Biochemist: The target is a bacterial Ig-like domain-containing protein from a Pseudonocardiales bacterium: MIQVPLPFGLGGFAISVANVSPTNAAGTVQFKDNGTNIDGPVRVFGGVAVGPFTTLRAGQHSVTAVFTPSDPTKFKSSTSNTVTFRF

The starting antibody Fv, numbered sequentially along each chain, is: VH: EVQLVESGGDLVKPGGSLKLSCAASGFTFDDKVMSWVRQTPDKRLEWVATISGDGSTTYYPDTVKGRFTISRDNAKNTLYLQMSSLKSEDTAMYYCTRGSGYYYVRGSPFYYWGQGTSVTVSS VL: NIMMTQSPSSLAVSAGEKVTMNCKSSQSLLLFDGLINALAWYQQKPGQSPKLLIYWASIQFSGVPDRFTGSGSGTDFTLTISSVQTEDLAVYYCHQSLNPNRPTFGGGTKLEIK

Co-folded model of the target and the binder:
């Protein structure tokens, strides 16, 4: 997670990164801010999913990532730990 | 899935008025900067207008300032472009675009584009 | 306004070949003490709207195939397709967002597949 505050308390921007294990698990990751989807799901490449850069309102943010496998017979979905920060 | 569906494009005479709409779905609409970008018949792309997520701030190039008004109805998930004093050089395909987040900041690309609605200004 | 110049205006290649196309800005697009470049690339296939490929000169947008890469800094930028596919037939546009009040686009590079 890369977070950059905007000047004068106007919130900030962030890039979310999720690691998925094992590294060969194909699928998508949905990033969420306070339970709400940031954007659409992003594809996993080599065990890593990188969300698009986004700008967030001022205040408290709790960011999670939800993995959905392409083949649910081979891998299970999972949810990340929560990353909490304030802008 | 992000979807942006423009409507309201038409054939109008010079000096006329037209209001474009963009129906948005698949994302939290009031959290996102929205823009209009047009493509002229020679395939050039031109930015037309941008509005903040809450509608409080708007941006226009000099070529349309005073003639075009961008607005939004966050309760209806709809973006608008009110065009007046139309000129032949306003002939273009008009695209609704969604930005990267809540604020319009330096370095922001146009993340998602609708299918476009065609405006022709001709005698 | 920042002038964006793309070259070549068109090119034709065979499937599987490597393609490069260039975008030059009349001013530096560096932001945040050189951390990023305010430069994006879009693909527009025939009959379709533009789609974002690359932002900040080199970051792939969601769902973009690995064969598309962006490079360059300051005023000179390159889009590379490492092994062109038939579905890559499109016009490619660069776009600067250095000043949010005055974003501008390049004139486009038309890619044809022989």

What does the site look like?

Structural biologist: Every structure and binding effect here is predicted, not measured. The VH loops meet target P52 through R57 and form salt bridges with target D39 and R57. VL aromatics cover target F13, I15 and F53.

Biochemist: Each round builds on the best design so far, the parent sequence. What does VH S100N do in CDR-H3?

Structural biologist: The serine rests against target F53, and its backbone hydrogen-bonds to target T54. Predicted affinity is lower. No reliable structure emerges, but asparagine may be too bulky here.

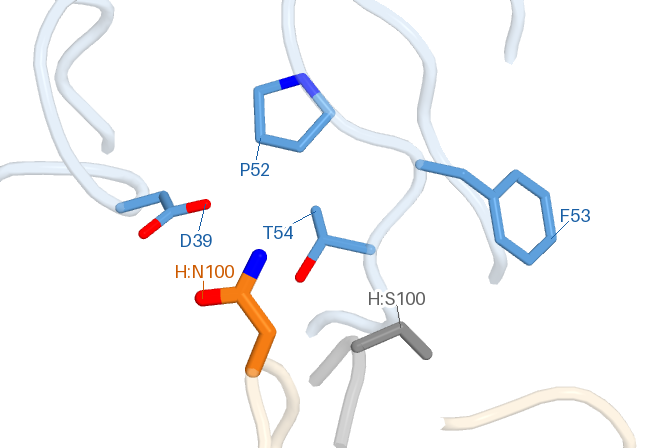
VH S100N, with the old side chain gray, the new one orange, and target D39, P52, F53 and T54 blue. Dashes in these pictures mark polar contacts in a single prediction; the description keeps to bonds found in a majority of the models.

Biochemist: And VH S100T and Y103I, with VL N99S in CDR-L3?

Structural biologist: Beyond the serine's contacts, VH Y103 touches target L6, L10 and T55 through R57; VL N99 has no steady partner. The modelled interaction gets weaker. The geometry is uncertain, and no single substitution can be blamed.

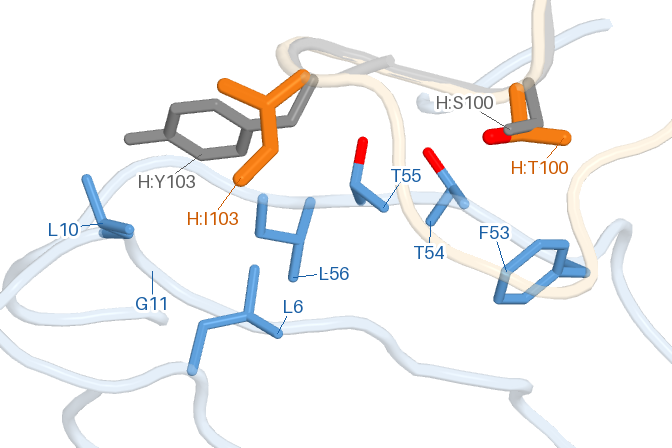
VH Y103I and S100T near target L6, L10, F53 and T55.

Biochemist: What about VH Y103R and Y104A, with VL S62W in CDR-L2?

Structural biologist: VH Y103 has those broad contacts, VH Y104 has no persistent ones, and VL S62 grazes target V42. This is expected to be a stronger binder and becomes the parent sequence. Arginine keeps only a backbone hydrogen bond to target T55, while tryptophan lies across target D39, G40 and P41. Hydrogen bonds also appear from VH Y112 to target D39 and VL Q60 to target R43. The flat indole plausibly suits that glycine-proline loop, though its contribution isn't isolated.

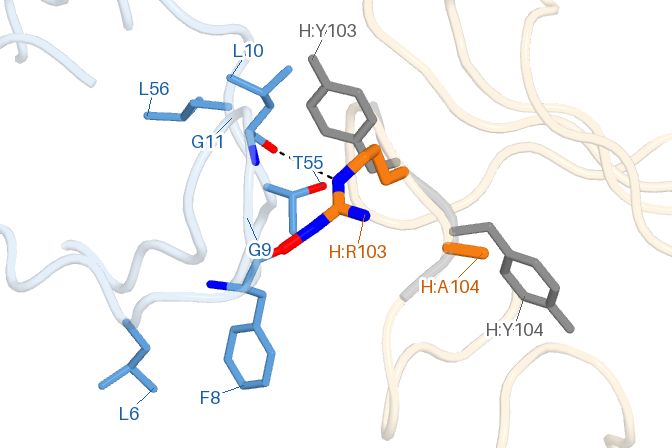
VH Y103R and Y104A near target L6, L10, T55 and L56.

Biochemist: How do VH R103V and P109S fare with VL W62S?

Structural biologist: VH R103 bonds to target T55, VH P109 lacks a stable contact, and VL W62 covers the target's D39 loop. Predicted affinity is much lower. The complex is unresolved, but losing the indole is a plausible cause.

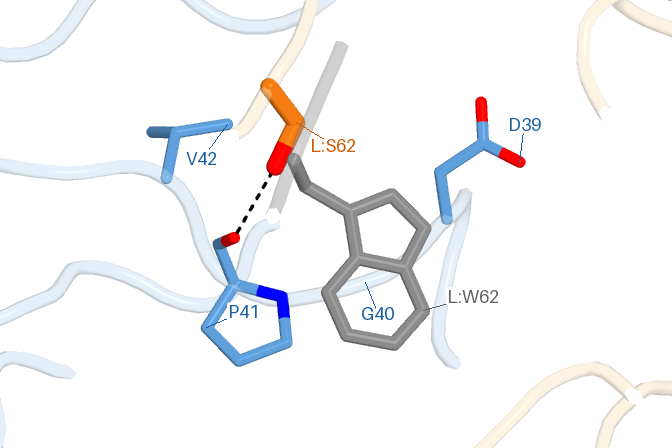
VL W62S beside target D39, G40, P41 and V42.

Biochemist: Suppose CDR-H3 takes VH R103Y and Y111L?

Structural biologist: Besides the arginine's backbone bond, VH Y111 touches target D39 and P52 and hydrogen-bonds to the target F53 backbone. The pair is computed to be strongly unfavorable. The new contacts are uncertain, although leucine cannot supply that side-chain hydrogen bond.

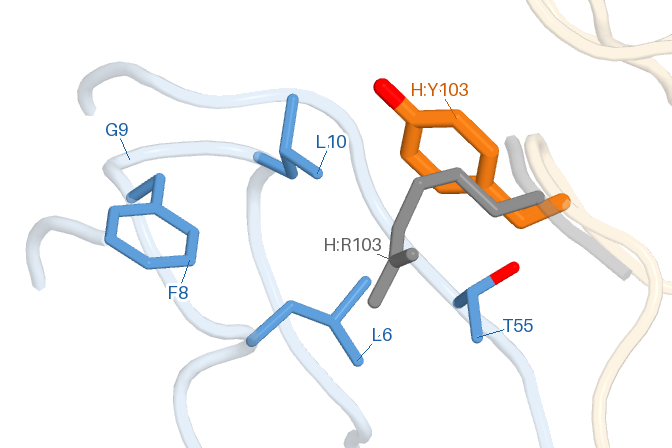
VH R103Y near target L6, F8, L10 and T55.

Biochemist: What of VH R98K, S100G and G101A, in the same loop?

Structural biologist: VH R98 forms a salt bridge with target D39, the serine meets target F53 and T54, and the glycine brushes target T54 and T55. The variant is inferior by the score and has no dependable placement. Moving a glycine might alter the loop's preferred shape.

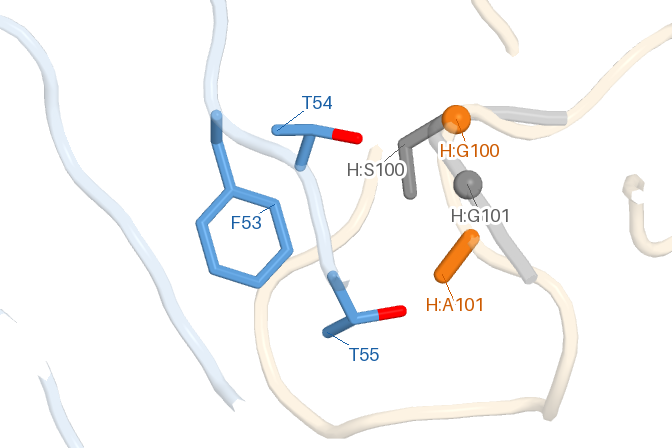
VH S100G and G101A beside target F53, T54 and T55.

Biochemist: And VH Y102Q with VL Q60W?

Structural biologist: VH Y102 pairs its backbone with target T55 and leans on target R57; VL Q60 hydrogen-bonds to target R43. A weaker binder is expected. Without a trustworthy structure, I can only suspect poorer contact with those arginines.

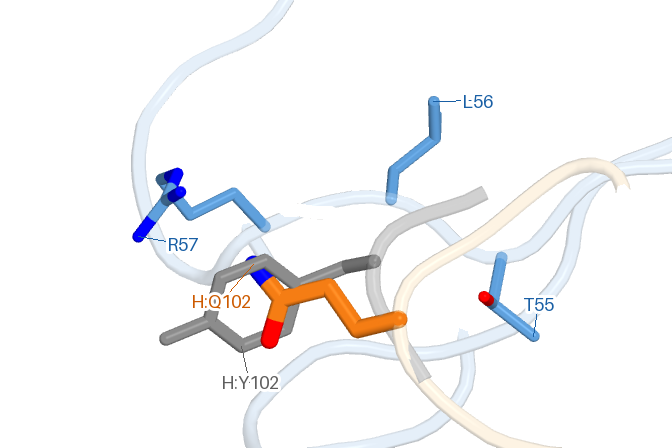
VH Y102Q beside target T55, L56 and R57.

Biochemist: What happens with VH D31E in CDR-H1, plus VH R103F and Y112D?

Structural biologist: The old residues engage target R57, T55 and D39, respectively. The modelled interaction weakens. The arrangement is unclear, but a new aspartate near target D39 could be repelled.

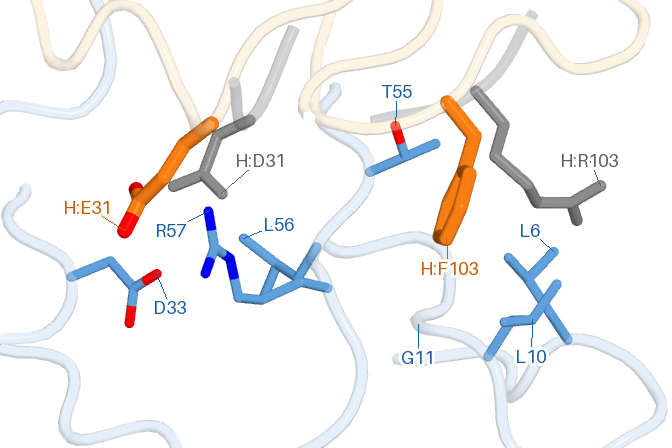
VH R103F and D31E with target L10, T55, L56 and R57.

Biochemist: How about phenylalanines, through VH Y102F, R103F and Y111F?

Structural biologist: The first two positions bond to target T55 through their backbones, while VH Y111 uses its side chain to bond to target F53. The result is far inferior by the score. No clear complex emerges; the missing VH Y111 hydroxyl is one possible reason.

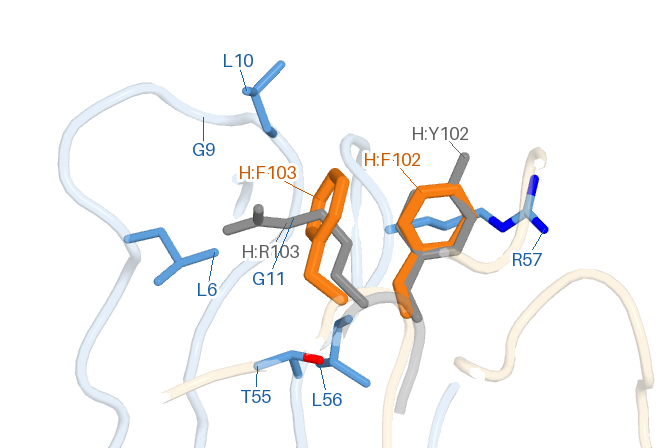
VH Y102F and R103F near target L10, T55, L56 and R57.

Biochemist: And VH D31S and Y111L, with the framework substitution VL Y55R?

Structural biologist: VH D31 pairs with target R57, and both tyrosines contact target F53. This is expected to be a much weaker binder. Its placement is unreliable, but it presumably loses a salt bridge and brings charge toward a hydrophobic surface.

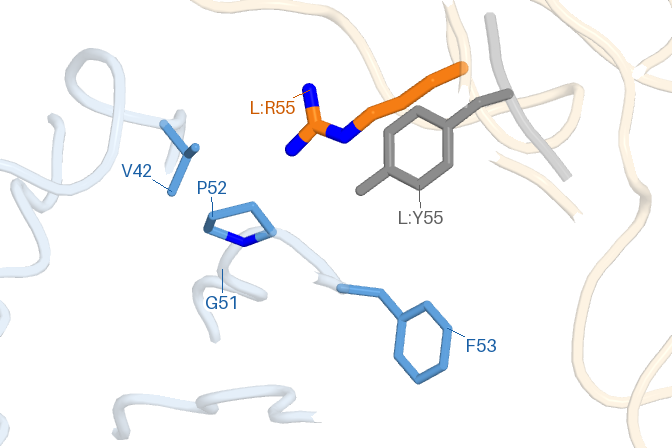
VL Y55R beside target V42, G51, P52 and F53.

Biochemist: What does VH Y111L do alone?

Structural biologist: The tyrosine spans target D39, P52 and F53. Predicted affinity is lower. Leucine only skims target D39, and VL W62 loses its contact with target P41. This suggests the tyrosine both anchors itself and supports neighbouring packing.

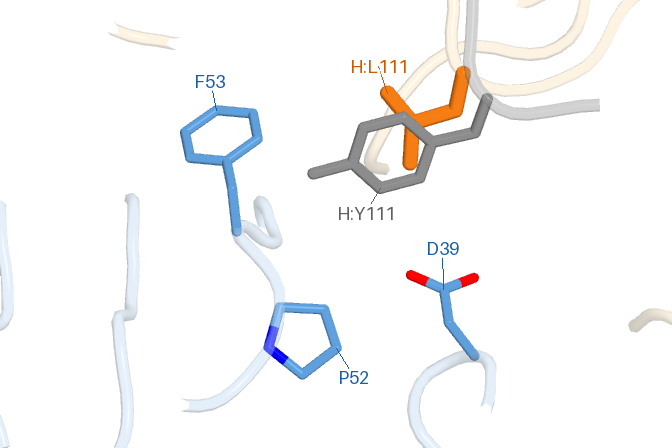
VH Y111L beside target D39, P52 and F53.

Biochemist: What about VH K32Y in CDR-H1, with VL W62S?

Structural biologist: The lysine has no consistent partner, whereas the tryptophan covers target D39 through P41. The modelled interaction gets much weaker. The structure is uncertain, but serine probably leaves that loop uncovered.

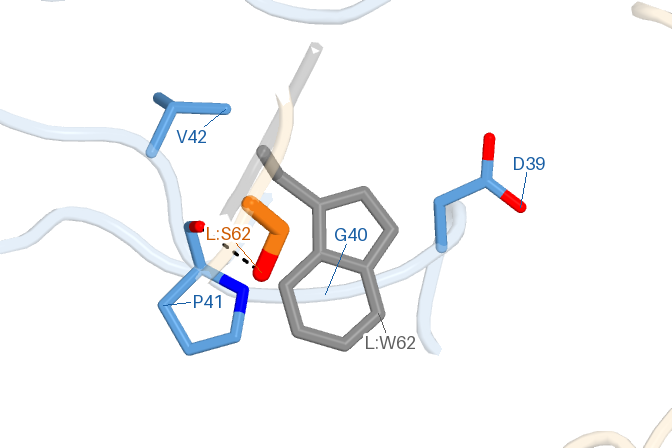
VL W62S near target D39 through V42.

Biochemist: And VH D31S, S100R and R103Q together?

Structural biologist: These positions hold target F53, T54, T55 and R57. The combination is computed to be highly unfavorable. With no settled geometry, a lost salt bridge and crowding near target F53 remain guesses.

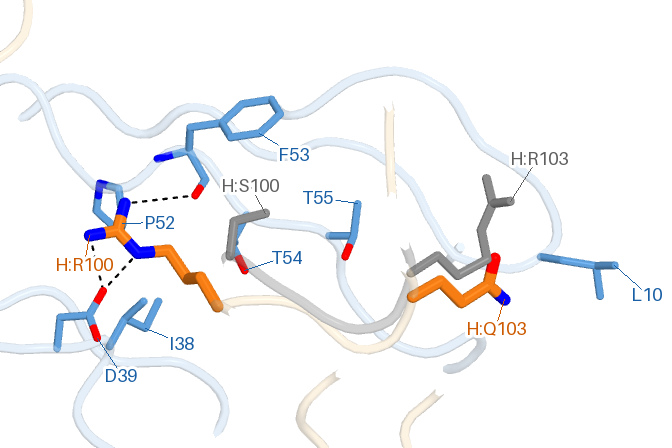
VH S100R and R103Q near target D39, F53, T54 and T55.

Biochemist: How does a round with VH S100D, VH Y111G and VL W62S go?

Structural biologist: The old residues share the target surface around D39 and F53. Predicted affinity is far lower. I can't assign new contacts, but removing both rings probably strips away packing.

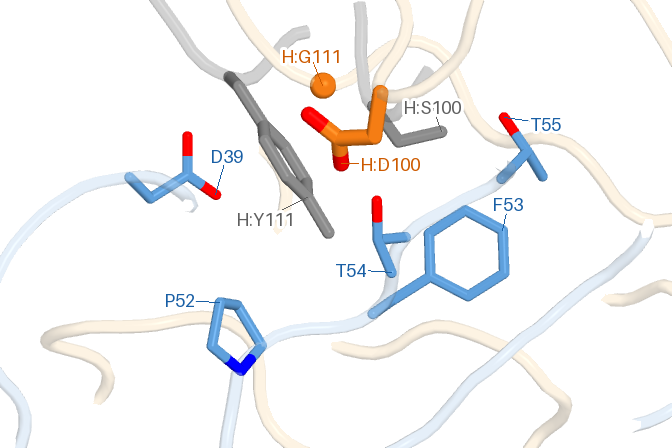
VH S100D and Y111G beside target D39, P52, F53 and T54.

Biochemist: What of VH R103Y with VL W62S and, in CDR-L1, VL I36M?

Structural biologist: The arginine bonds to target T55, the tryptophan covers the target's D39 loop, and the isoleucine makes no lasting contact. By the score, this is inferior. The complex is poorly defined, though losing the tryptophan may again matter.

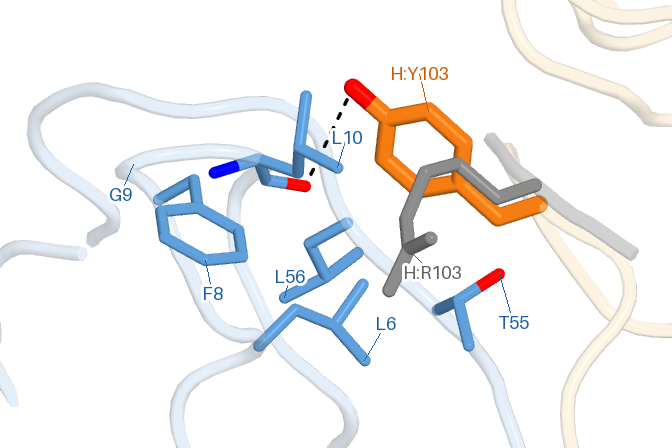
VH R103Y near target L6, L10, T55 and L56.

Biochemist: And VL I36M with VL W56M in CDR-L2?

Structural biologist: VL I36 has no steady partner, while VL W56 touches target F13, I15 and F53. Predicted affinity is much higher, making this the parent sequence. VL M36 reaches target L10 and F53, VL M56 retains target F13 and F53, and VL I59 now meets target F53 too. Flexible methionines may fit this hydrophobic strand surface more closely, but neither can take sole credit.

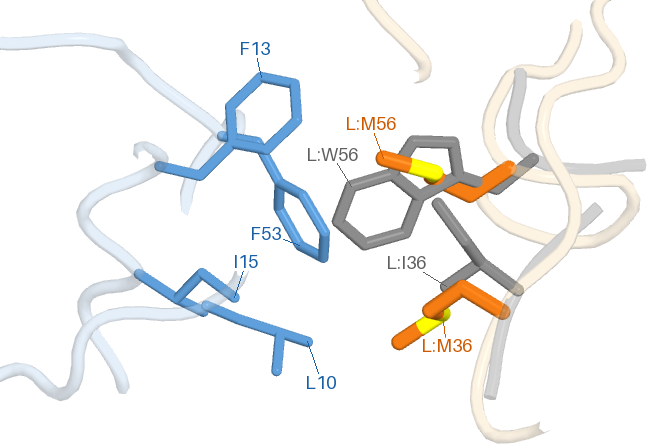
VL W56M and I36M beside target L10, F13, I15 and F53.

Biochemist: What does VH R103Y do by itself?

Structural biologist: Arginine's only contact is its backbone bond to target T55. A much weaker binder is expected. Tyrosine keeps that bond and adds packing against target T55, while VH Y102 gains contact with target L56. These contacts don't explain the loss.

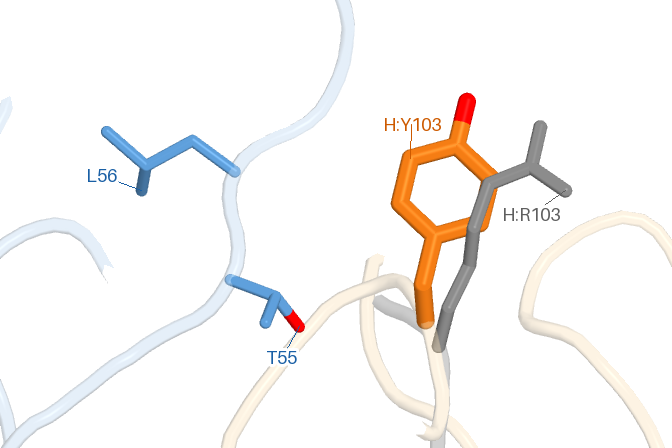
VH R103Y beside target T55 and L56.

Biochemist: And VL D33G in CDR-L1?

Structural biologist: The aspartate has no stable target contact. The substitution is computed to be favorable and is carried forward. Glycine has none either, so contacts offer no explanation; removing charge or freeing the loop might help.

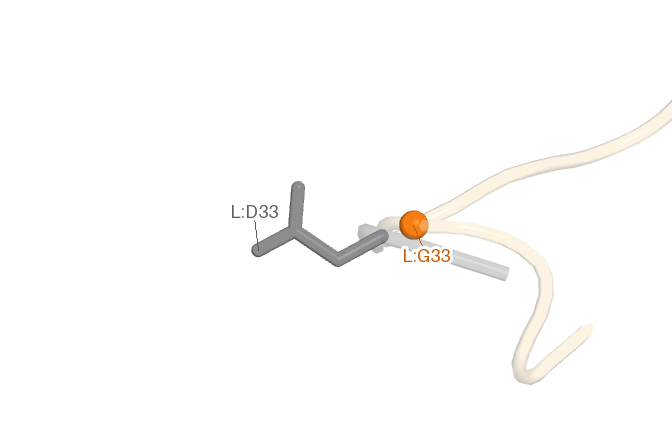
VL D33G, with no target residue close enough to be drawn.

Biochemist: Which design is best overall?

Structural biologist: The one carrying VH Y103R and Y104A with VL D33G, I36M, W56M and S62W, whose predicted affinity is far higher than at the start: VH: EVQLVESGGDLVKPGGSLKLSCAASGFTFDDKVMSWVRQTPDKRLEWVATISGDGSTTYYPDTVKGRFTISRDNAKNTLYLQMSSLKSEDTAMYYCTRGSGYRAVRGSPFYYWGQGTSVTVSS VL: NIMMTQSPSSLAVSAGEKVTMNCKSSQSLLLFGGLMNALAWYQQKPGQSPKLLIYMASIQFWGVPDRFTGSGSGTDFTLTISSVQTEDLAVYYCHQSLNPNRPTFGGGTKLEIK

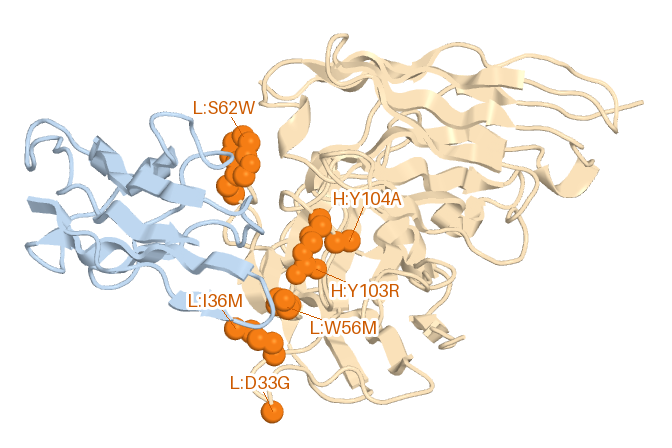
The final complex, with the target pale blue, the binder pale orange, and side chains that differ from the start as orange spheres.

Biochemist: So what does this target want from a binder?

Structural biologist: The predictions favor hydrophobic cover over target L10, F13 and F53, from methionines at VL 36 and 56 alongside VL F32, Y55 and I59. They also favor aromatics around the target's D39 loop: VL W62, VH Y112 and VH Y111, the last supported by a single substitution.

Complementary charges complete the modelled site. VH D30 and D31 face target R57, VH R98 faces target D39, and VL D66 faces target R43, which VL Q60 also hydrogen-bonds. The CDR-H3 backbone holds target T54 and T55.

The predictions prefer serine to asparagine at VH 100 and, for reasons the contacts don't reveal, arginine to tyrosine at VH 103 and glycine to aspartate at VL 33. They argue against enlarging VH S100, shrinking VH Y111 or VL W62, and disturbing the salt bridges, though much of that evidence comes from combined substitutions.